Binding an M23 peptidase domain with a minibinder

A surface that mixes charged, polar and aromatic groups poses a problem of compensation. A partner that covers it strips away water, and must repay that cost with hydrogen bonds, ion pairs and close packing. Here the surface belongs to a bacterial peptidase M23 domain-containing protein, where arginines and tyrosines lie among short strands and loops. The partner is a 65-residue minibinder with two helices joined by a long loop.

Target sequence: MDGRPQYPLTRTESIACGHWDKNSQDYPYFGAPRSRNTRNHAGVDIYPAGGAGSPVKALADGVILKIAPFYTRANGEVTYGVLVDHADFVANYAELEKPEITVSAAIKQGEAIGRVSGTRQLHFELYTKGTTDWLQWYGKQPDNLLDPTDMLVKLLYPNAASPGKSDGMAAESYSKTPAN

Starting binder: MTAKELRKKLEELEEDYKKGKLYDPPHPGAGLKQVEVTEANKKMSEEDIKNAKKAVEELEKAEKQ

In silico complex, binder last:
């Protein structure tokens, strides 16, 4: 294992779902508008080909900082977030079924954190080193909240030419368009 | 976004809530995908409005400094 983070979902058919694509009607990208633009999407949504119940894996070795309800769906399903300290960054793996792991547990890269809930997506948030809780983005973007798009794209396409900040060849598929 | 602009958006959100227009992420476009009103999503909308009000007040305070 070369120490690089690992993509958190099994199988990359989620590429075909265009989870951070600005043309998606689900607005999965970082900064996308929510709640009349009073809130912005604090992460990105990734759609596994297997839908609900799909396993979610740790990007890297880490320690579980928090497990808590993330939001409750209209149908009453409570979805969960799992905040993991990966040393160089902190990540929230959210919209999960109730996880069976425990706070303070060590977790290894590739180890299961939980499973995608009935929302059929993983909501993934990225924070700077030292973060101890996930945040919500009302108005100003929190200083420690990072756009995870480039990290996830590189993990999904490790050998491709950089589709991120380059000439925009894949920009429509990976563009960041925060609503203001 | 200025505090004034954010307060206007908050007022629009509060008006939606009064009319029973509740939403569940993800949201299409700048609009909200309307969903069936349930006890669960009323609680989520109330929490959303509460947090947005706090953010407006914090931004108003910062702009007075």
């Amino acid at each position: 294992m070369d120490g690089r983070p690992q993509y958190p979902l099994t199988r990359t058919e989620s590429i075909a779902c265009g989870h951070w694509d600005k043309n998606s009607q689900d607005y999965p990208y970082f900064g996308a508008p929510r709640s009349r633009n009073t809130r912005n999407h604090a992460g990105v949504d990734i759609y596994p080909a297997g839908g609900a119940g799909s396993p979610v894996k740790a990007l890297a070795d880490g320690v579980i900082l928090k497990i808590a309800p993330f939001y409750t769906r209209a149908n009453g399903e409570v979805t969960y977030g799992v905040l993991v300290d990966h040393a160089d960054f902190v990540a929230n793996y959210a919209e999960l079924e109730k996880p069976e792991i425990t706070v303070s547990a060590a977790i290894k890269q590739g180890e299961a954190i939980g499973r995608v809930s009935g929302t059929r997506q993983l909501h993934f948030e990225l924070y700077t080193k030292g973060t101890t809780d996930w945040l919500q983005w009302y108005g100003k973007q929190p200083d420690n909240l990072l756009d995870p798009t480039d990290m996830l794209v590189k993990l999904l396409y490790p050998n491709a030419a950089s589709p991120g900040k380059s000439d925009g060849m894949a920009a429509e598929s990976y563009s960041k368009t925060p609503a203001n | 976004m200025t505090a004034k602009e954010l307060r206007k958006k908050l007022e629009e959100l509060e008006e939606d809530y009064k009319k029973g227009k509740l939403y569940d992420p993800p949201h299409p476009g700048a609009g909200l995908k309307q969903v069936e009103v349930t006890e669960a999503n009323k609680k989520m909308s109330e929490e959303d409005i509460k947090n947005a009000k706090k953010a407006v007040e914090e931004l108003e305070k910062a702009e007075k400094q």

All structures and binding outcomes described here come from computation, not measurement. Mutations are always in the binder, and each variant is built on and compared with the incumbent, the best design so far.

(1) D24W+D48I+N51I has much lower predicted affinity than the starting design. In the binder's second helix, D48 forms a salt bridge with target R39 and hydrogen bonds to S35 and Y138, while N51 bonds to target Q136. Isoleucine can do none of this, a plausible cost. Loop residue D24 only grazes the target, but a bulky tryptophan there may also contribute. No reliable pose emerges.

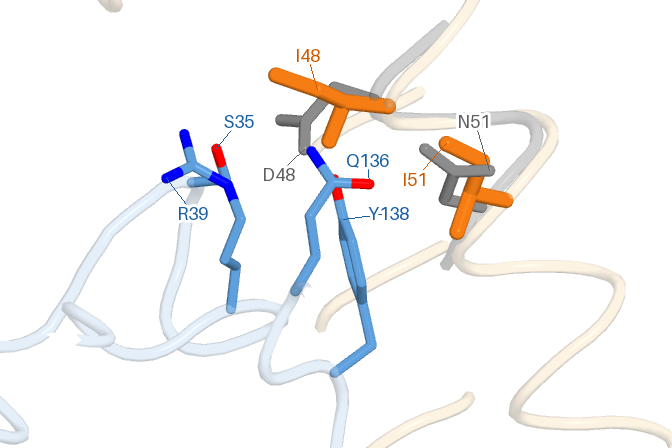
D48I and N51I overlaid on the earlier pose near target S35, R39, Q136 and Y138, with old side chains gray, new ones orange and target residues blue. Throughout, dashed lines are the polar contacts of just the one model drawn; the text follows the consensus of the predictions, so the two can differ.

(2) L13A+L32R+T38S comes out far behind in the prediction, with no dependable pose. Binder L13, in the first helix, rests against target S35, R36 and T38, which alanine may be too short to reach. In the binder's loop, T38 packs on target A74 and bonds to its backbone; serine keeps the hydroxyl but loses a methyl. Binder L32 has no steady contact to lose.

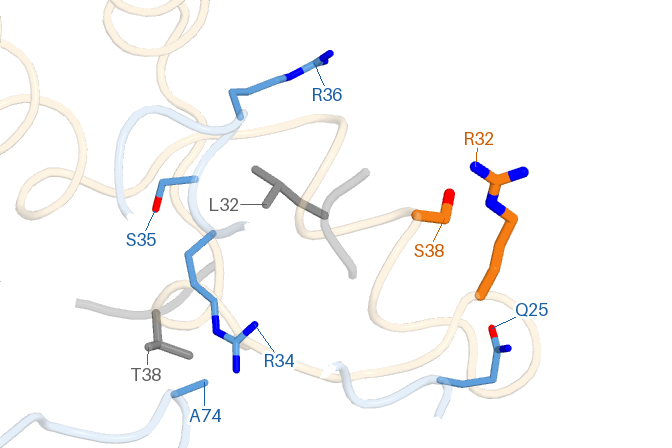
L32R and T38S overlaid on the earlier pose near target Q25, R34, S35, R36 and A74.

(3) With L13I+L32Q, predicted affinity is again much lower and the placement uncertain. Isoleucine matches leucine in size but branches closer to the backbone, which may fit poorly against target S35, R36 and T38. The effect of the loop glutamine cannot be separated.

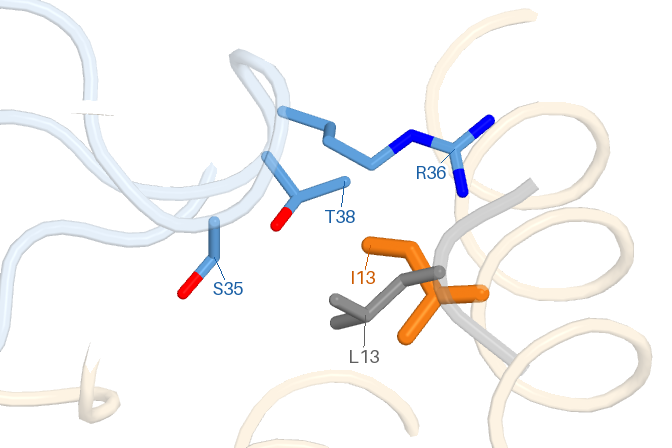
L13I beside target S35, R36 and T38.

(4) M1N+T38F falls far behind in the prediction. The binder's terminal M1 only brushes target N37, so suspicion rests more on position 38, where phenylalanine replaces a small polar group beside target A74 with a large ring. Without a trustworthy pose, crowding remains a conjecture.

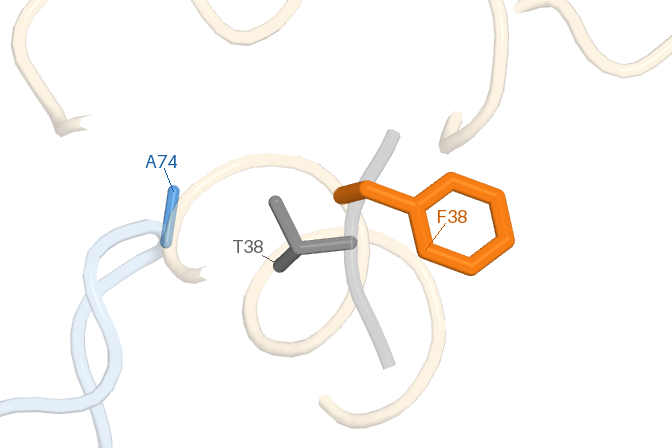
T38F overlaid on the earlier pose beside target A74.

(5) For L6M+A40R, predicted affinity is lower. In the first helix, M6 keeps leucine's packing on target T38 and also reaches G139. In the loop, R40 lies against target G76, which alanine only skims, while binder T38 loses its packing and hydrogen bond at target A74. A long cation may be unwelcome near target R73, though the contacts do not settle the cause.

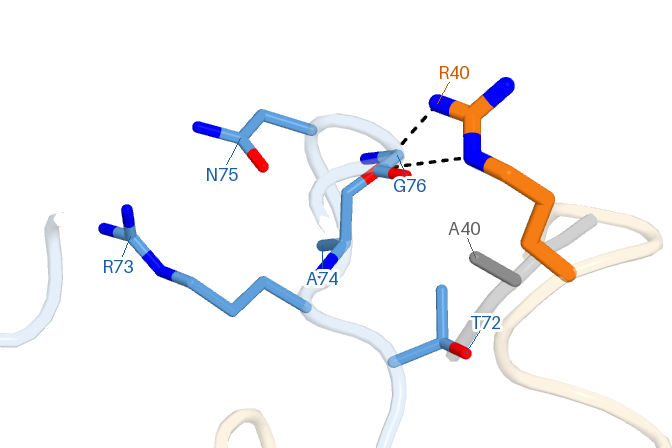
A40R beside target T72, R73, A74, N75 and G76.

(6) D24V+G29K comes out behind in the prediction and cannot be placed reliably. Valine removes a negative charge near target Y71, R73 and A74, and lysine adds a positive one at a loop glycine with no steady contact. Both shifts may be unfavorable near an arginine-rich surface, and losing glycine also restricts the backbone.

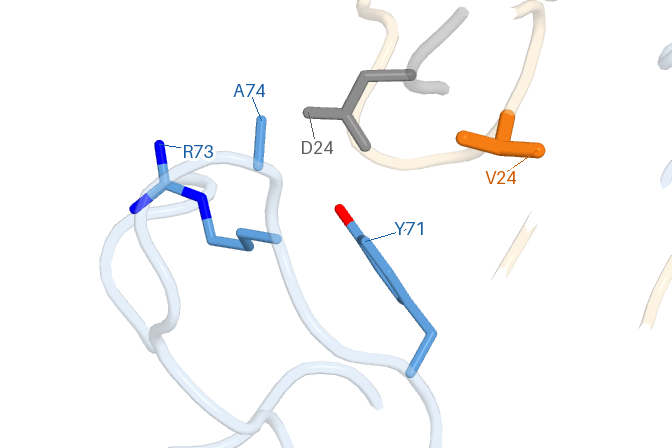
D24V overlaid on the earlier pose near target Y71, R73 and A74.

(7) Predicted affinity is lower for D16K+P26L, whose pose is also uncertain. Binder D16, in the first helix, forms a salt bridge with target R36, so lysine would turn attraction into repulsion. Binder P26 makes no steady contact, but replacing it could loosen the loop.

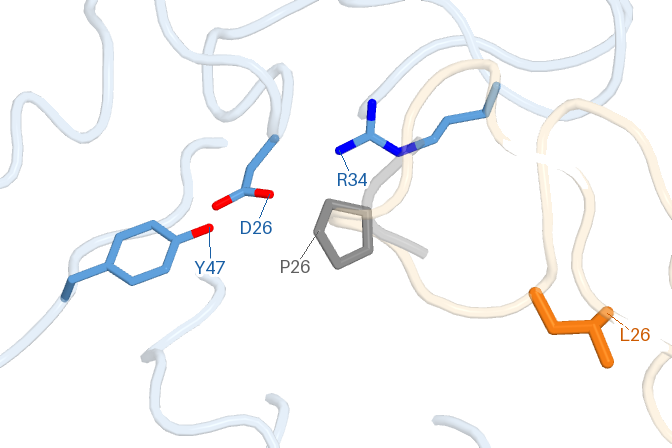
P26L overlaid on the earlier pose near target D26, R34 and Y47.

(8) L6K+M44Q comes out ahead in the prediction and becomes the incumbent. Binder K6 trades leucine's packing on target T38 for a hydrogen bond to the backbone of N37. In the second helix, Q44 preserves methionine's packing on target Y71 and T72 and adds a bond to the T72 backbone. Both long side chains now end in groups that can satisfy exposed main-chain atoms, and either or both may explain the gain.

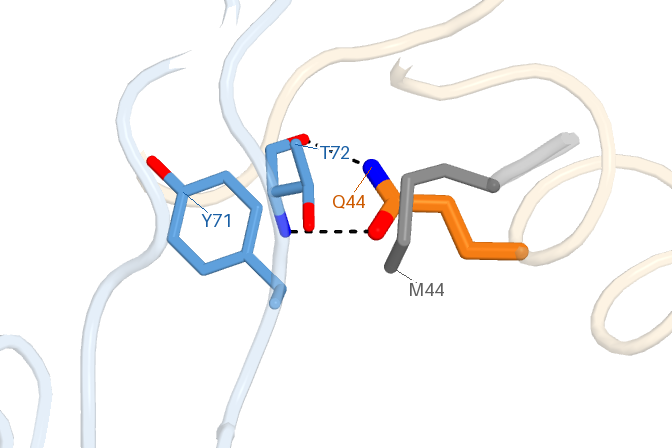
M44Q beside target Y71 and T72.

(9) L13F+D24A has much lower predicted affinity than the new incumbent and yields no credible pose. A phenyl ring may be too large or too nonpolar for the site formed by target S35, R36 and T38. Alanine, meanwhile, removes the binder's carboxylate near target R73.

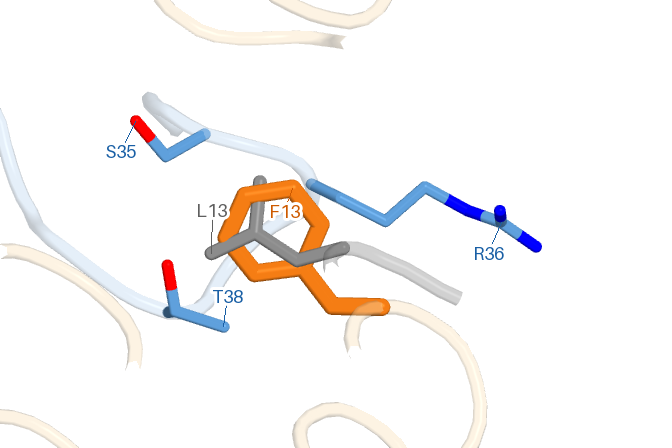
L13F beside target S35, R36 and T38.

(10) The prediction puts K9H+N41Y+N51D far behind. Binder K9, in the first helix, lightly touches target R36 and T38, and loop residue N41 skims target T72 to A74; both become rings. Aspartate brings a charge to where binder N51 packs on target Y138. With no settled pose, the contacts cannot apportion the loss.

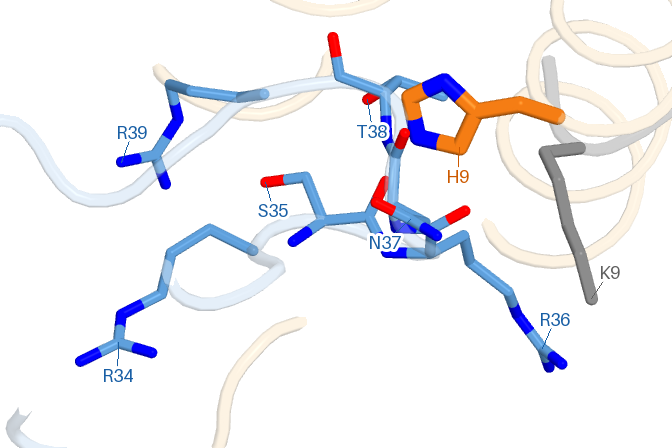
K9H overlaid on the earlier pose beside target residues R34 through R39.

(11) L13H+L32Q gives higher predicted affinity, and both mutations are carried forward. The pose shifts: binder H13 packs on target S35 and R36, but both it and binder A52 leave target T38. Binder Q32 grazes target Y27, where leucine grazes Q25. A compact, polar ring may suit the serine and arginine better than alanine, isoleucine or phenylalanine. The contrast with variant 3, which shares Q32, points toward position 13, although K6 and Q44 are now present too.

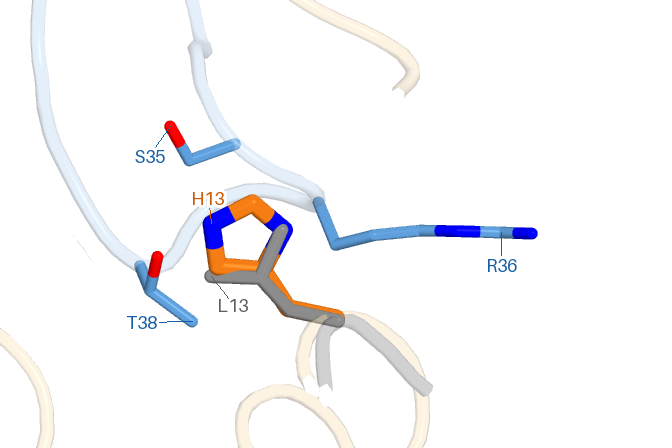
L13H beside target S35, R36 and T38.

(12) With P25T+P26N, the design lands far behind in the prediction. Binder T25 gains a backbone hydrogen bond to target R39, and N26 reaches target Y71, where the prolines have little or no contact. The pose shifts, adding packing around target N37 and T38 but breaking the bonds from binder K6 to target N37 and from binder T38 to target A74. Binder H13 also leaves target S35. The prolines may matter because they hold the loop in shape.

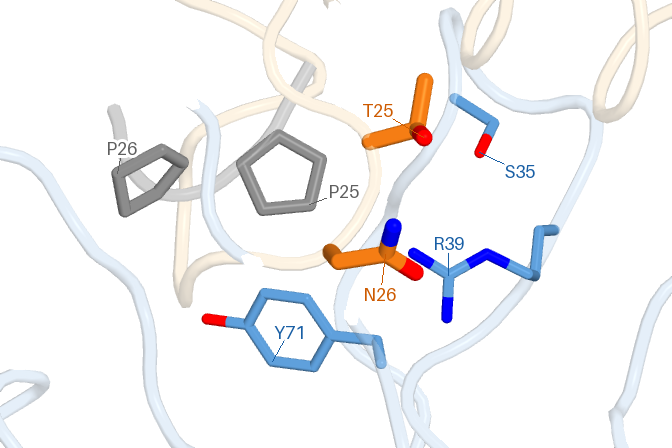
P25T and P26N near target S35, R39 and Y71, with the old binder overlaid on the new pose.

(13) D24E+Q32N+A40V comes out ahead in the prediction and takes over as incumbent. Binder E24, one methylene longer than aspartate, packs on target R73 and A74 and bonds to the A74 backbone. N32 settles against target Y27 and V40 against target A74, replacing glancing contacts. In the shifted pose, binder H13 regains target T38, and binder P25 and P26 meet target Y71 and D26, respectively. Binder T38 releases target A74, and Q44 leaves target Y71. The broader loop contact plausibly outweighs these losses, but no single mutation can claim the credit.

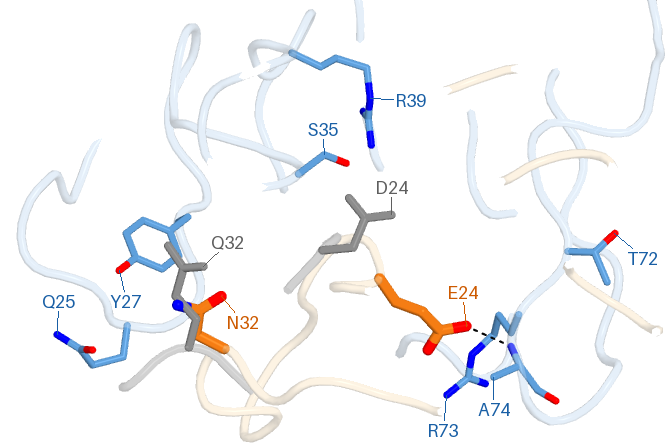
D24E and Q32N near target Y27, R39, T72, R73 and A74.

(14) Predicted affinity is lower with E11K+V40S. Helix position 11 has no steady target contact before or after, though its charge reversal could still matter. Binder S40 loses valine's packing on target A74, and E24 stops packing there too. Binder T38 recovers its bond to target A74 and Q44 returns to target Y71, yet this does not compensate, suggesting that nonpolar cover for A74 is useful.

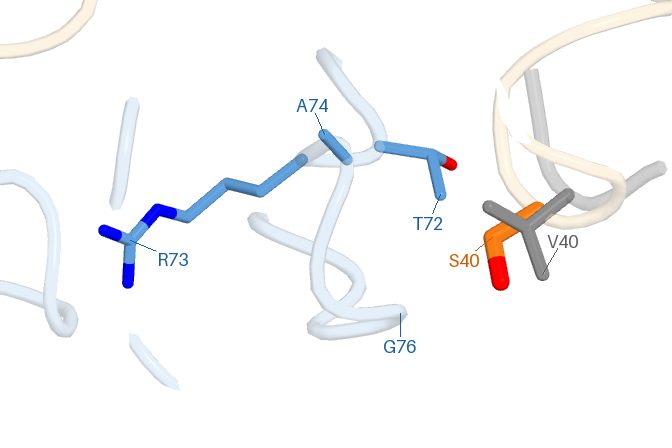
V40S beside target T72, R73, A74 and G76.

(15) K9Y+N41Y ends up far behind in the prediction. Binder Y9 packs on target R36 and N37, and Y41 on target R73 and A74, where the old residues make only light contact. Binder V40 also reaches target T72. However, the pose shifts, binder H13 loses target T38, and E24 loses both target R73 and its bond to A74. The rings appear to win contact by displacing better-matched groups.

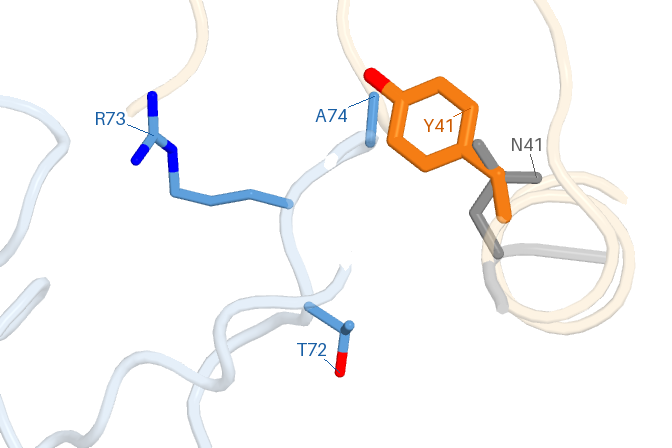
N41Y beside target T72, R73 and A74.

The best design is variant 13, which differs from the start by L6K+L13H+D24E+L32N+A40V+M44Q. Its predicted affinity is much higher than the starting design's, and its interface is modelled with confidence.

Final binder: MTAKEKRKKLEEHEEDYKKGKLYEPPHPGAGNKQVEVTEVNKKQSEEDIKNAKKAVEELEKAEKQ

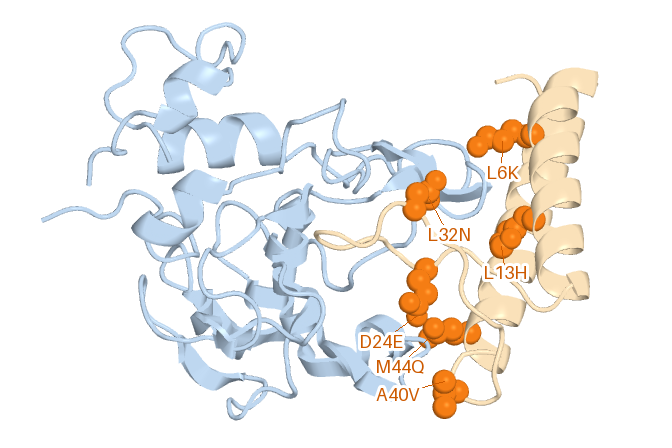
The final complex, with the target pale blue, the binder pale orange and side chains that differ from the start as orange spheres.

The predictions favor acidic partners for this target's arginines: binder D16 for target R36, and binder D48 for target R39, with further bonds to S35 and Y138. Binder N51, A52 and A55 supply modest-sized packing against target Y138, and a compact polar ring at binder position 13 fits target S35, R36 and T38. Long, polar-tipped side chains at binder positions 6, 24 and 44 meet the target backbone at N37, A74 and T72, respectively, while a small hydrophobe at 40 covers A74. The binder's loop from P25 to N32 also spreads over target D26, Y27, Y71 and T119 to Q121, and the predictions favor keeping its prolines.

They disfavor variants that remove or reverse the acids at binder positions 16, 24 and 48, or put large rings at 9, 38 and 41. Because every variant combines mutations, these preferences are inferences about each position.